Target, a DUF3052 domain-containing protein from Bacteroidota: MQETIKKFKFKDKGIVLNAPDSLEDKFVELGFETSLHKEDKSKNTLVFINNQKEYLDFLTNSLERIEDDSVLWFGYPKGTSKIKTDINRDTIRTTGEEFGITTVTAVSINETWSALRFRPIDKVGKR

Starting design, a helical minibinder of 81 residues: SPALSPEERERIRRRVKIGLEVLARLLGKPVLTPEEERAVRAARRLYQAWRRAERAGRPPVFSPEDRRDMRRLKRLYREMQ

In silico complex, binder last:
Amino acid sequence: MQETIKKFKFKDKGIVLNAPDSLEDKFVELGFETSLHKEDKSKNTLVFINNQKEYLDFLTNSLERIEDDSVLWFGYPKGTSKIKTDINRDTIRTTGEEFGITTVTAVSINETWSALRFRPIDKVGKR
Amino acid sequence: SPALSPEERERIRRRVKIGLEVLARLLGKPVLTPEEERAVRAARRLYQAWRRAERAGRPPVFSPEDRRDMRRLKRLYREMQ
């Protein structure tokens, strides 16, 4: 788990949201919080999403609690996993673009989960 | 320009949020009508304008066209209920 967490490039301890129970315990052991703060925006965030509904719910209700151009990752089920889902890497990117964010890199969490890092669209197009 | 009151800021946030709810609902549909496609574009444009203002620490500025789009989105939202 510690080697996997290094791949996220978090600048400090972060917030992990909606993680599977088995993974949540591991993140908490490493000092991660599991809920957004009411007063402060999150600077290091990993959000697990199982499906489009969870993803849209976060984008609509919680994205405003994420610090602008901070470290933001969405964890999602791999295509080879047993988790039935209506999302994949491509739909996660295109839906996120409707909300002004787009993908910049991907990592594997484990055999079941992958993660995509997002940034504001206007920060990615400078190349 | 004078800062917005907390009530004015919340009113604007709620209007933009209605547009986001319409956007989220329509993104779940496999096929959109031309009117729905226009609603998606309007909701996205209004959200981005609001988000840019929030990122800059400034009150958002909405044109008469923007306010008309907010009203159209509110009507569509009510119809979806």
């Amino acid at each position: 788990m510690q080697e996997t967490i290094k791949k996220f490039k978090f600048k400090d301890k972060g917030i992990v949201l909606n993680a599977p129970d088995s993974l949540e315990d591991k993140f908490v052991e490493l000092g991660f919080e599991t809920s957004l703060h009411k007063e402060d925006k999150s600077k290091n965030t990993l959000v697990f999403i199982n499906n489009q509904k969870e993803y849209l719910d976060f984008l609509t209700n919680s994205l405003e609690r994420i610090e602008d151009d901070s470290v933001l990752w969405f964890g999602y089920p791999k295509g080879t996993s047993k988790i039935k889902t209506d999302i994949n890497r491509d739909t996660i990117r295109t839906t996120g673009e409707e909300f002004g964010i787009t993908t910049v890199t991907a990592v594997s969490i484990n055999e079941t989960w992958s993660a995509l890092r997002f940034r504001p669209i206007d920060k990615v197009g400078k190349r | 320009s004078p800062a917005l009151s907390p009530e004015e800021r919340e009113r604007i946030r709620r209007r933009v949020k209605i547009g986001l709810e319409v956007l989220a609902r329509l993104l779940g549909k496999p096929v959109l009508t031309p009117e729905e496609e226009r609603a998606v574009r309007a909701a996205r444009r209004l959200y981005q304008a609001w988000r840019r203002a929030e990122r800059a620490g400034r009150p958002p500025v909405f044109s008469p066209e923007d306010r008309r789009d907010m009203r159209r989105l509110k009507r569509l939202y009510r119809e979806m209920q």

The target site is mostly helical. It includes hydrophobic L56 and F99, polar Q52, T60 and N61, acidic E64, D68, E98 and D122, and a loop glycine, G100.

Every structure and outcome here is computed, and nothing is measured. Each round mutates the template, the best binder so far.

## Round 1: K17T+L23H

How does K17T+L23H compare with the starting design in predicted affinity?

Result: It falls short. Helix 1 loses a positive charge and trades a leucine for a more polar ring. Neither design can be placed reliably on the target, so contacts cannot tell us why.

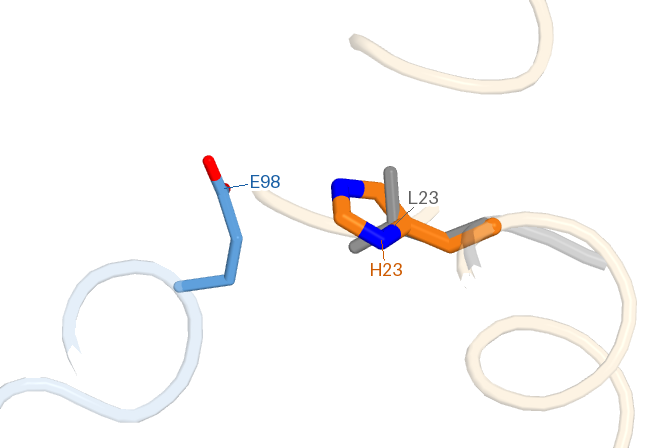
L23H near target E98, with the old binder laid onto the new pose (old side chain gray, new orange, target residues blue). In every panel, a dashed line is a polar contact in that particular model; the text counts only contacts that most of the models share.

## Round 2: R13G+K17Q

Is the binder expected to bind worse after R13G+K17Q?

Result: Yes, it is. Helix 1 gives up two positive charges and gains a glycine, which may weaken the helix, though the binding geometry remains uncertain.

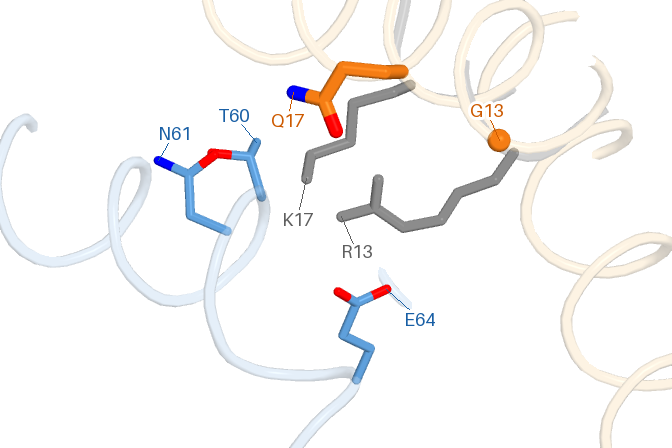
R13G+K17Q with target T60, N61 and E64.

## Round 3: R44L

How is modelled binding affected by R44L?

Result: Negatively. A hydrophobic side chain replaces a charged one on helix 2. Neither design docks convincingly, but a positive charge plausibly suits this acidic site.

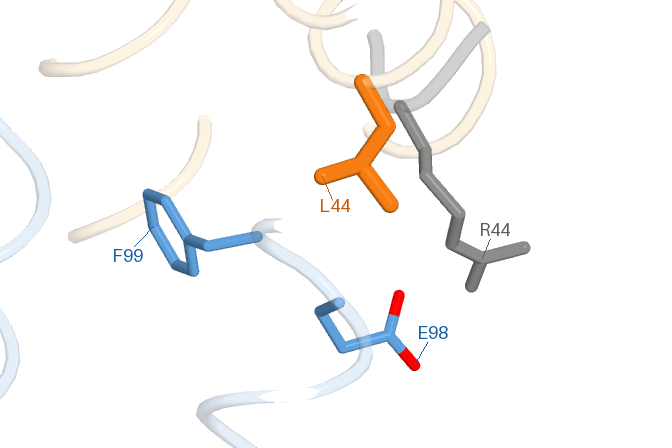
R44L with target E98 and F99.

## Round 4: R13N+R55H

Where does R13N+R55H stand against the template?

Result: Its predicted affinity is lower. Arginines on helices 1 and 2 become shorter, largely neutral residues. Lost attraction may again matter, though we have no trustworthy contacts to check.

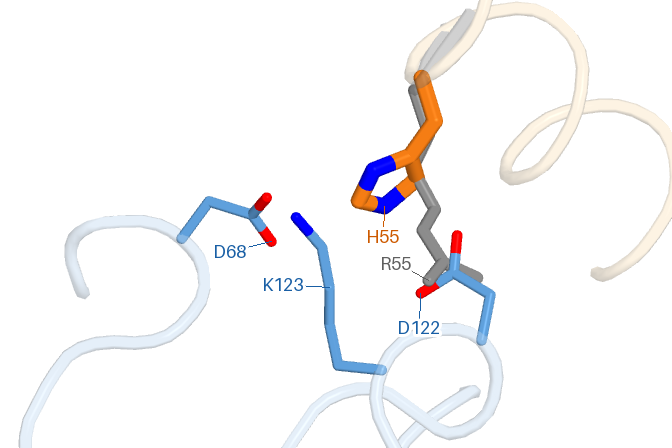
R55H with target D68, D122 and K123, the old binder laid onto the new pose.

## Round 5: K17H+A24M

Does K17H+A24M make a poorer binder?

Result: Yes, it is predicted to bind worse. Helix 1 loses a lysine and gains bulk at position 24. With the binder's placement still unsettled, the cause stays open.

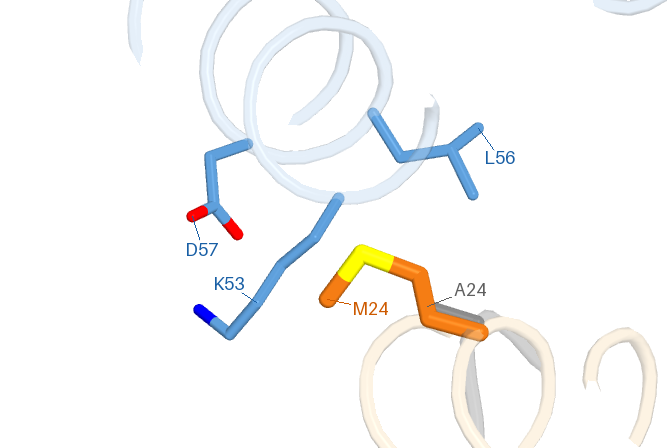
A24M with target K53, L56 and D57, the old binder laid onto the new pose.

## Round 6: L20Y+W50R

What does L20Y+W50R do to computed binding?

Result: It weakens it. Helix 1 gains an aromatic ring, while helix 2 exchanges one for a charge. No dependable complex emerges to explain the loss.

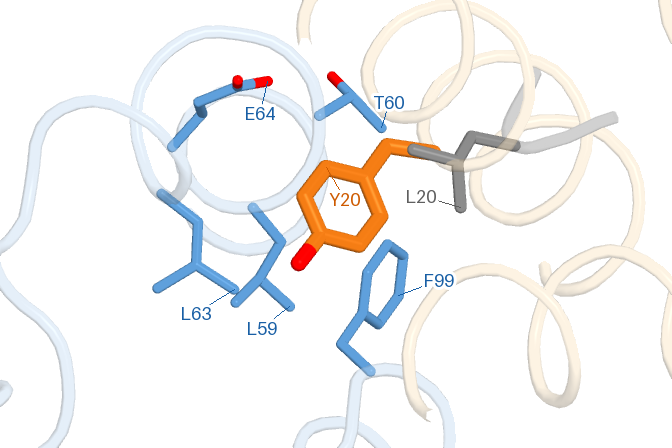
L20Y with target L59, T60, L63, E64 and F99.

## Round 7: L23M+A49E

How does L23M+A49E measure up to the template?

Result: It outperforms it in predicted affinity and becomes the new template. The binder now takes a well-defined position, with M23 on helix 1 against target F99, while E49 on helix 2 makes no consistent contact. Flexible methionine suits an aromatic surface, but we cannot credit either mutation alone.

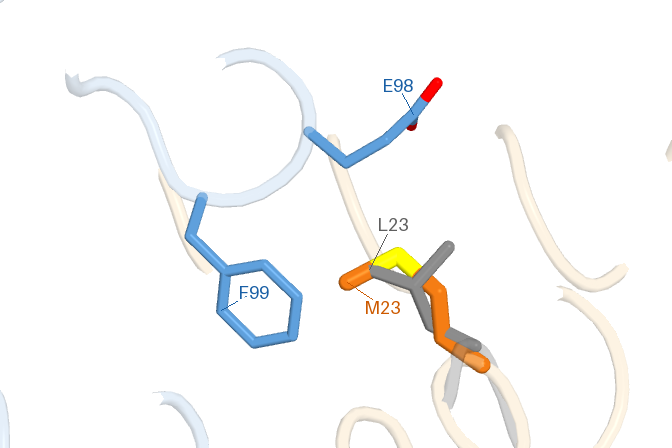
L23M with target E98 and F99.

## Round 8: R51K+R55K

Is binding weaker after R51K+R55K?

Result: Yes, in the prediction. On the template's helix 2, R51 rests on target G100 and hydrogen-bonds to its backbone, while R55 forms salt bridges with target D68 and D122. With lysines, the docking becomes uncertain. Charge is conserved, so arginine's reach and branched hydrogen-bonding group probably matter at one or both positions.

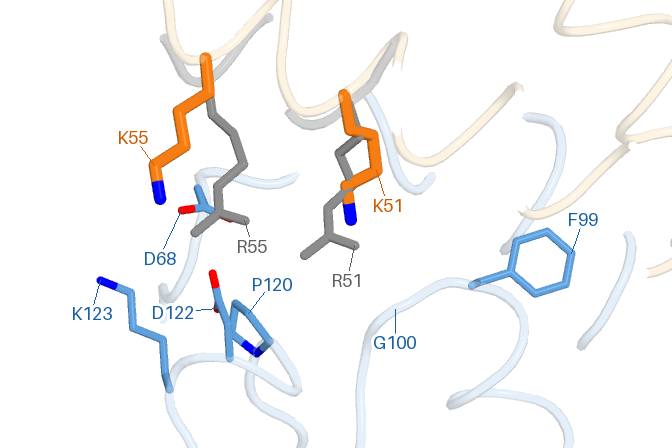
R51K+R55K with target D68, F99, G100, P120, D122 and K123.

## Round 9: L20Y+L27E

How does predicted binding respond to L20Y+L27E?

Result: It drops sharply. On the template's helix 1, L20 lies against target F99 and L27 against target E98; the variant has no reliable placement. Tyrosine may crowd the hydrophobic contact, and glutamate may repel its acidic neighbor.

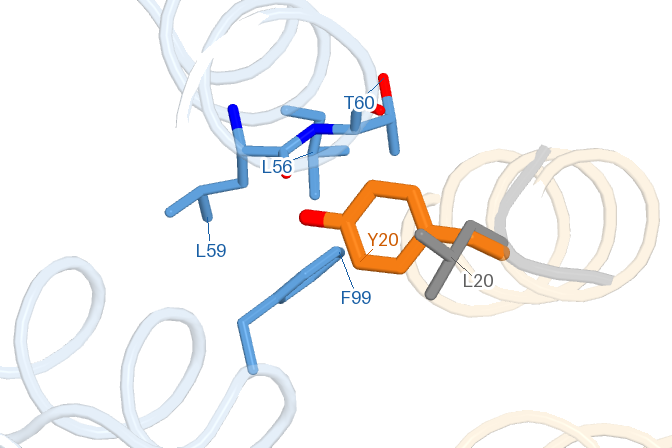
L20Y with target L56, L59, T60 and F99, the variant laid onto the earlier design's pose.

## Round 10: A24V

How does A24V compare with the template?

Result: It matches it closely in computed affinity and is not kept. Either side chain on helix 1 touches target L56. Elsewhere, binder W50 gains contact with target E64, binder R51 loses target G100, and binder R55 is no longer near the like charge of target K123. These shifts may cancel out.

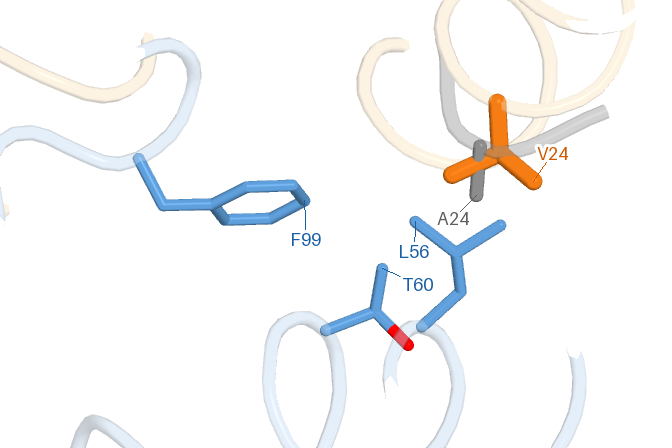
A24V with target L56, T60 and F99.

## Round 11: G28L

Does G28L leave us with a weaker binder?

Result: No, it is predicted to bind far better and becomes the template. Glycine makes no lasting contact from this helix 1 position, whereas leucine nestles against target Q52, K53 and L56. Binder L27 now reaches target L56 too. This single mutation earns the credit, probably by burying more nonpolar surface.

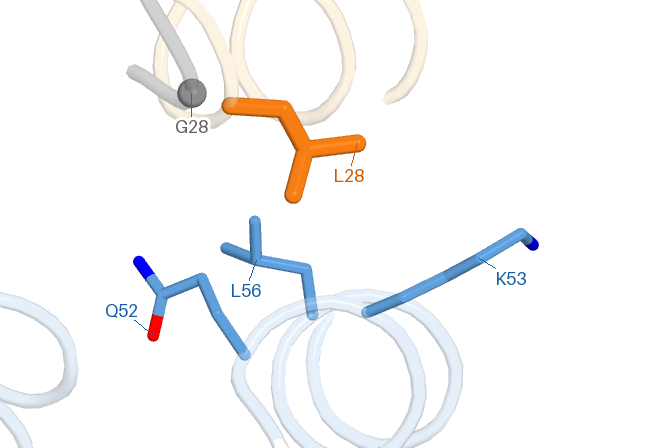
G28L with target Q52, K53 and L56.

## Round 12: M23V+A24V

How is modelled binding affected by M23V+A24V?

Result: Very negatively. In the template, M23 meets target E98 and F99, and A24 meets target L56; the variant cannot be docked with confidence. A24V alone changes little on the previous template, so suspicion falls on the shorter reach of V23, or on adjacent valines straining the helix.

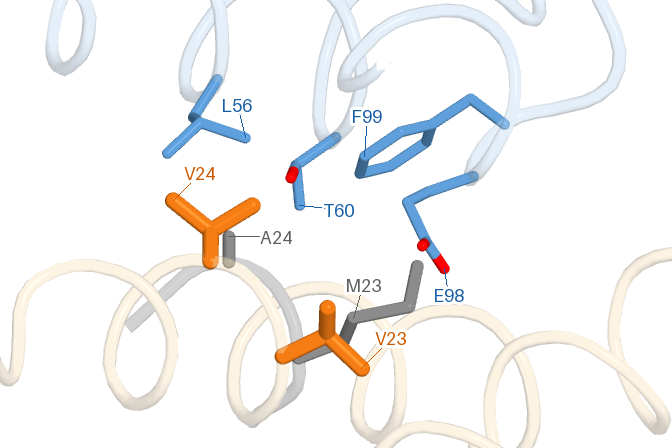
M23V+A24V with target L56, T60, E98 and F99, the variant laid onto the earlier design's pose.

## Round 13: K17R+R51M

Where does K17R+R51M rank beside the template?

Result: It falls far short in predicted affinity. Binder R17 keeps lysine's hydrogen bond to target N61 and adds one to the target T60 backbone, but loses the packing against both. Binder M51 cannot make arginine's hydrogen bonds to the target backbone at F99 and G100, and loses steady contact. That seems the likelier cost, though it is not isolated.

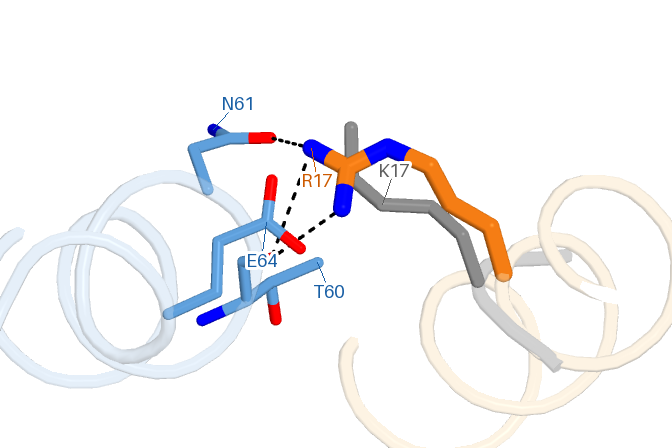
K17R with target T60, N61 and E64.

## Round 14: M23R+L28M

Is the design a worse binder after M23R+L28M?

Result: Yes, it is predicted to be far worse. The template sets M23 on target E98 and F99, and L28 on target Q52, K53 and L56; the variant finds no convincing position. Arginine may be costly to bury, and methionine may fit position 28 less snugly.

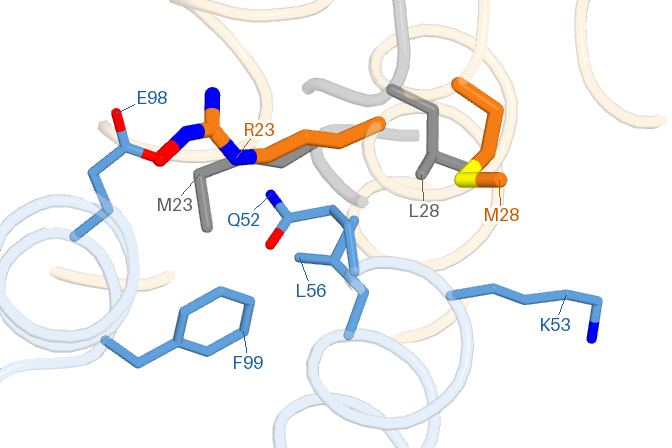
M23R+L28M with target Q52, K53, L56, E98 and F99.

## Round 15: R13Y+M23V

What happens to computed binding with R13Y+M23V?

Result: It suffers greatly. On helix 1, Y13 touches and hydrogen-bonds to target E64, but arginine's salt bridge is gone. Binder V23 reaches target F99 but no longer E98, and binder R51 loses its hydrogen bond to target G100. Both lost charge and shorter reach could contribute.

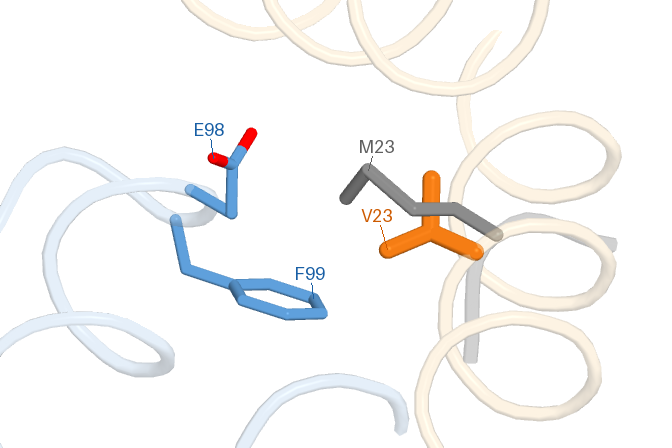
M23V with target E98 and F99.

## Round 16: Y77L

How does Y77L fare against the template?

Result: Its predicted affinity is about the same, and the template stays. Neither residue on helix 3 engages the target steadily, which probably explains the tie. Binder K17 swaps its hydrogen bond from target N61 to the target T60 backbone.

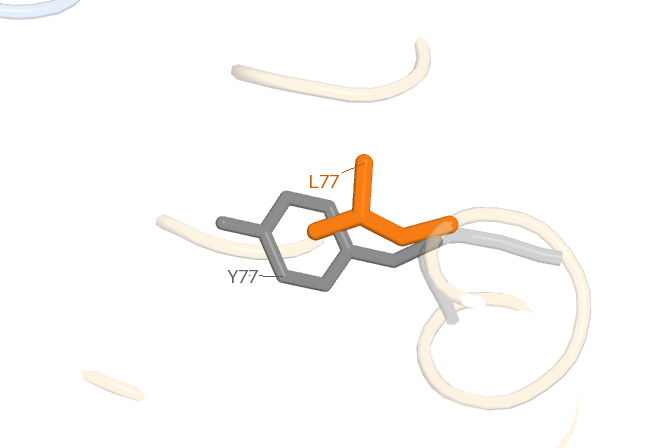
Y77L, with no target residue close enough to be drawn.

## Round 17: E21A+L28G

Is binding poorer after E21A+L28G?

Result: Yes, modelled binding is far poorer. On helix 1, E21 only grazes target T60 and N61, and alanine makes no stable contact. Glycine gives up the leucine's contacts with target Q52, K53 and L56, and binder L27 loses target L56. New contacts elsewhere, including a salt bridge from binder K17 to target E64, do not compensate. Round 11 suggests L28G is the main cause.

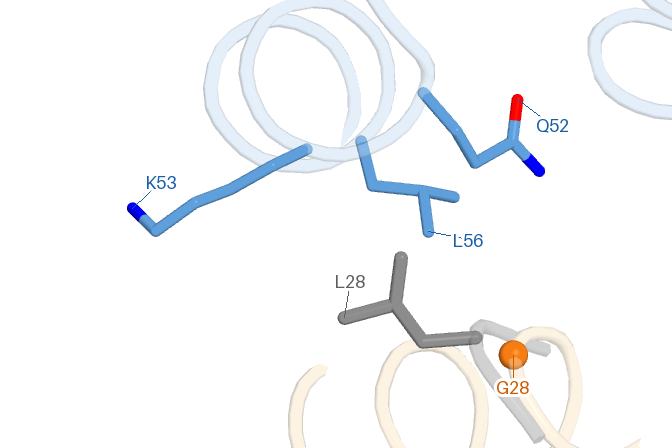
L28G with target Q52, K53 and L56.

## Round 18: M23L+Y47N

How is predicted binding affected by M23L+Y47N?

Result: Very positively, and both mutations enter the template. Binder L23, the starting residue, covers target E98 and F99 as methionine does. On helix 2, N47 replaces tyrosine's packing against target F99 with a hydrogen bond to that residue's backbone. Binder R52 gains a salt bridge with target D122, although L28 loses target K53 and R51 its hydrogen bond to target G100. Smaller asparagine may let helix 2 seat better, but the mutations are not tested separately.

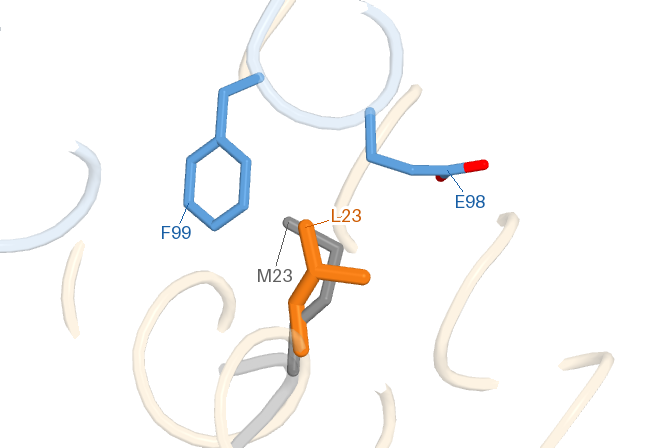
M23L with target E98 and F99.

## Round 19: Q48R+R52A

How does Q48R+R52A compare with the template?

Result: It falls short in computed affinity. On helix 2, alanine removes the salt bridge from R52 to target D122. Binder Q48 has no regular partner, and arginine there only brushes target I121 and D122. Net charge is unchanged, which suggests that its placement matters.

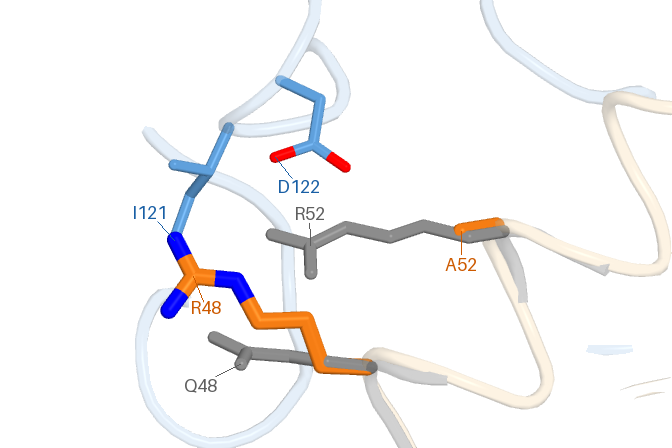
Q48R+R52A with target I121 and D122.

## What the target wants

The best design comes from round 18 and is predicted to bind far better than the start, with a confidently modelled interface. It carries G28L+Y47N+A49E, position 23 having returned to leucine.

Final sequence: SPALSPEERERIRRRVKIGLEVLARLLLKPVLTPEEERAVRAARRLNQEWRRAERAGRPPVFSPEDRRDMRRLKRLYREMQ

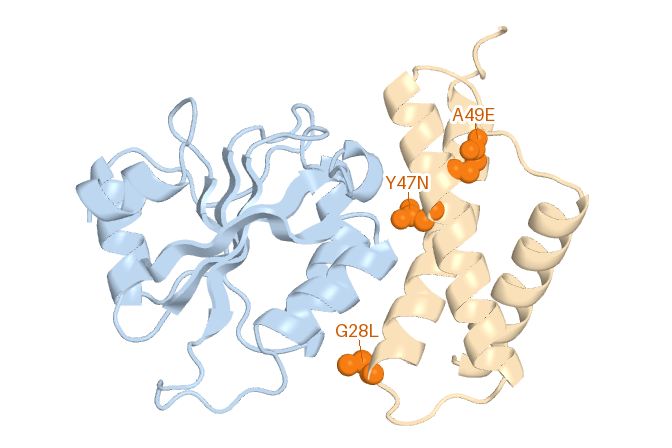
The final complex, with the target pale blue, the binder pale orange and side chains that differ from the start as orange spheres.

The predictions favor a nonpolar face on binder helix 1: L20 and L23 against target F99, and A24, L27 and L28 around target L56. Leucine at 28 has the clearest support. Position 23 accepts leucine or methionine, and position 24 alanine or, as a lone mutation, valine.

Around this face, they favor binder arginines paired with target acids: R13 with E64, R44 with E98, R52 with D122, and R55 with D68 and D122. Binder K17 and N47 add hydrogen bonds to target N61 and the F99 backbone, respectively.

They disfavor glycine at binder position 28 and leucine at 44. With less certainty, because the mutations come in pairs, they also argue against tyrosine at 20, valine, histidine or arginine at 23, glutamate at 27, and replacing the binder's R13, K17, R51, R52 or R55.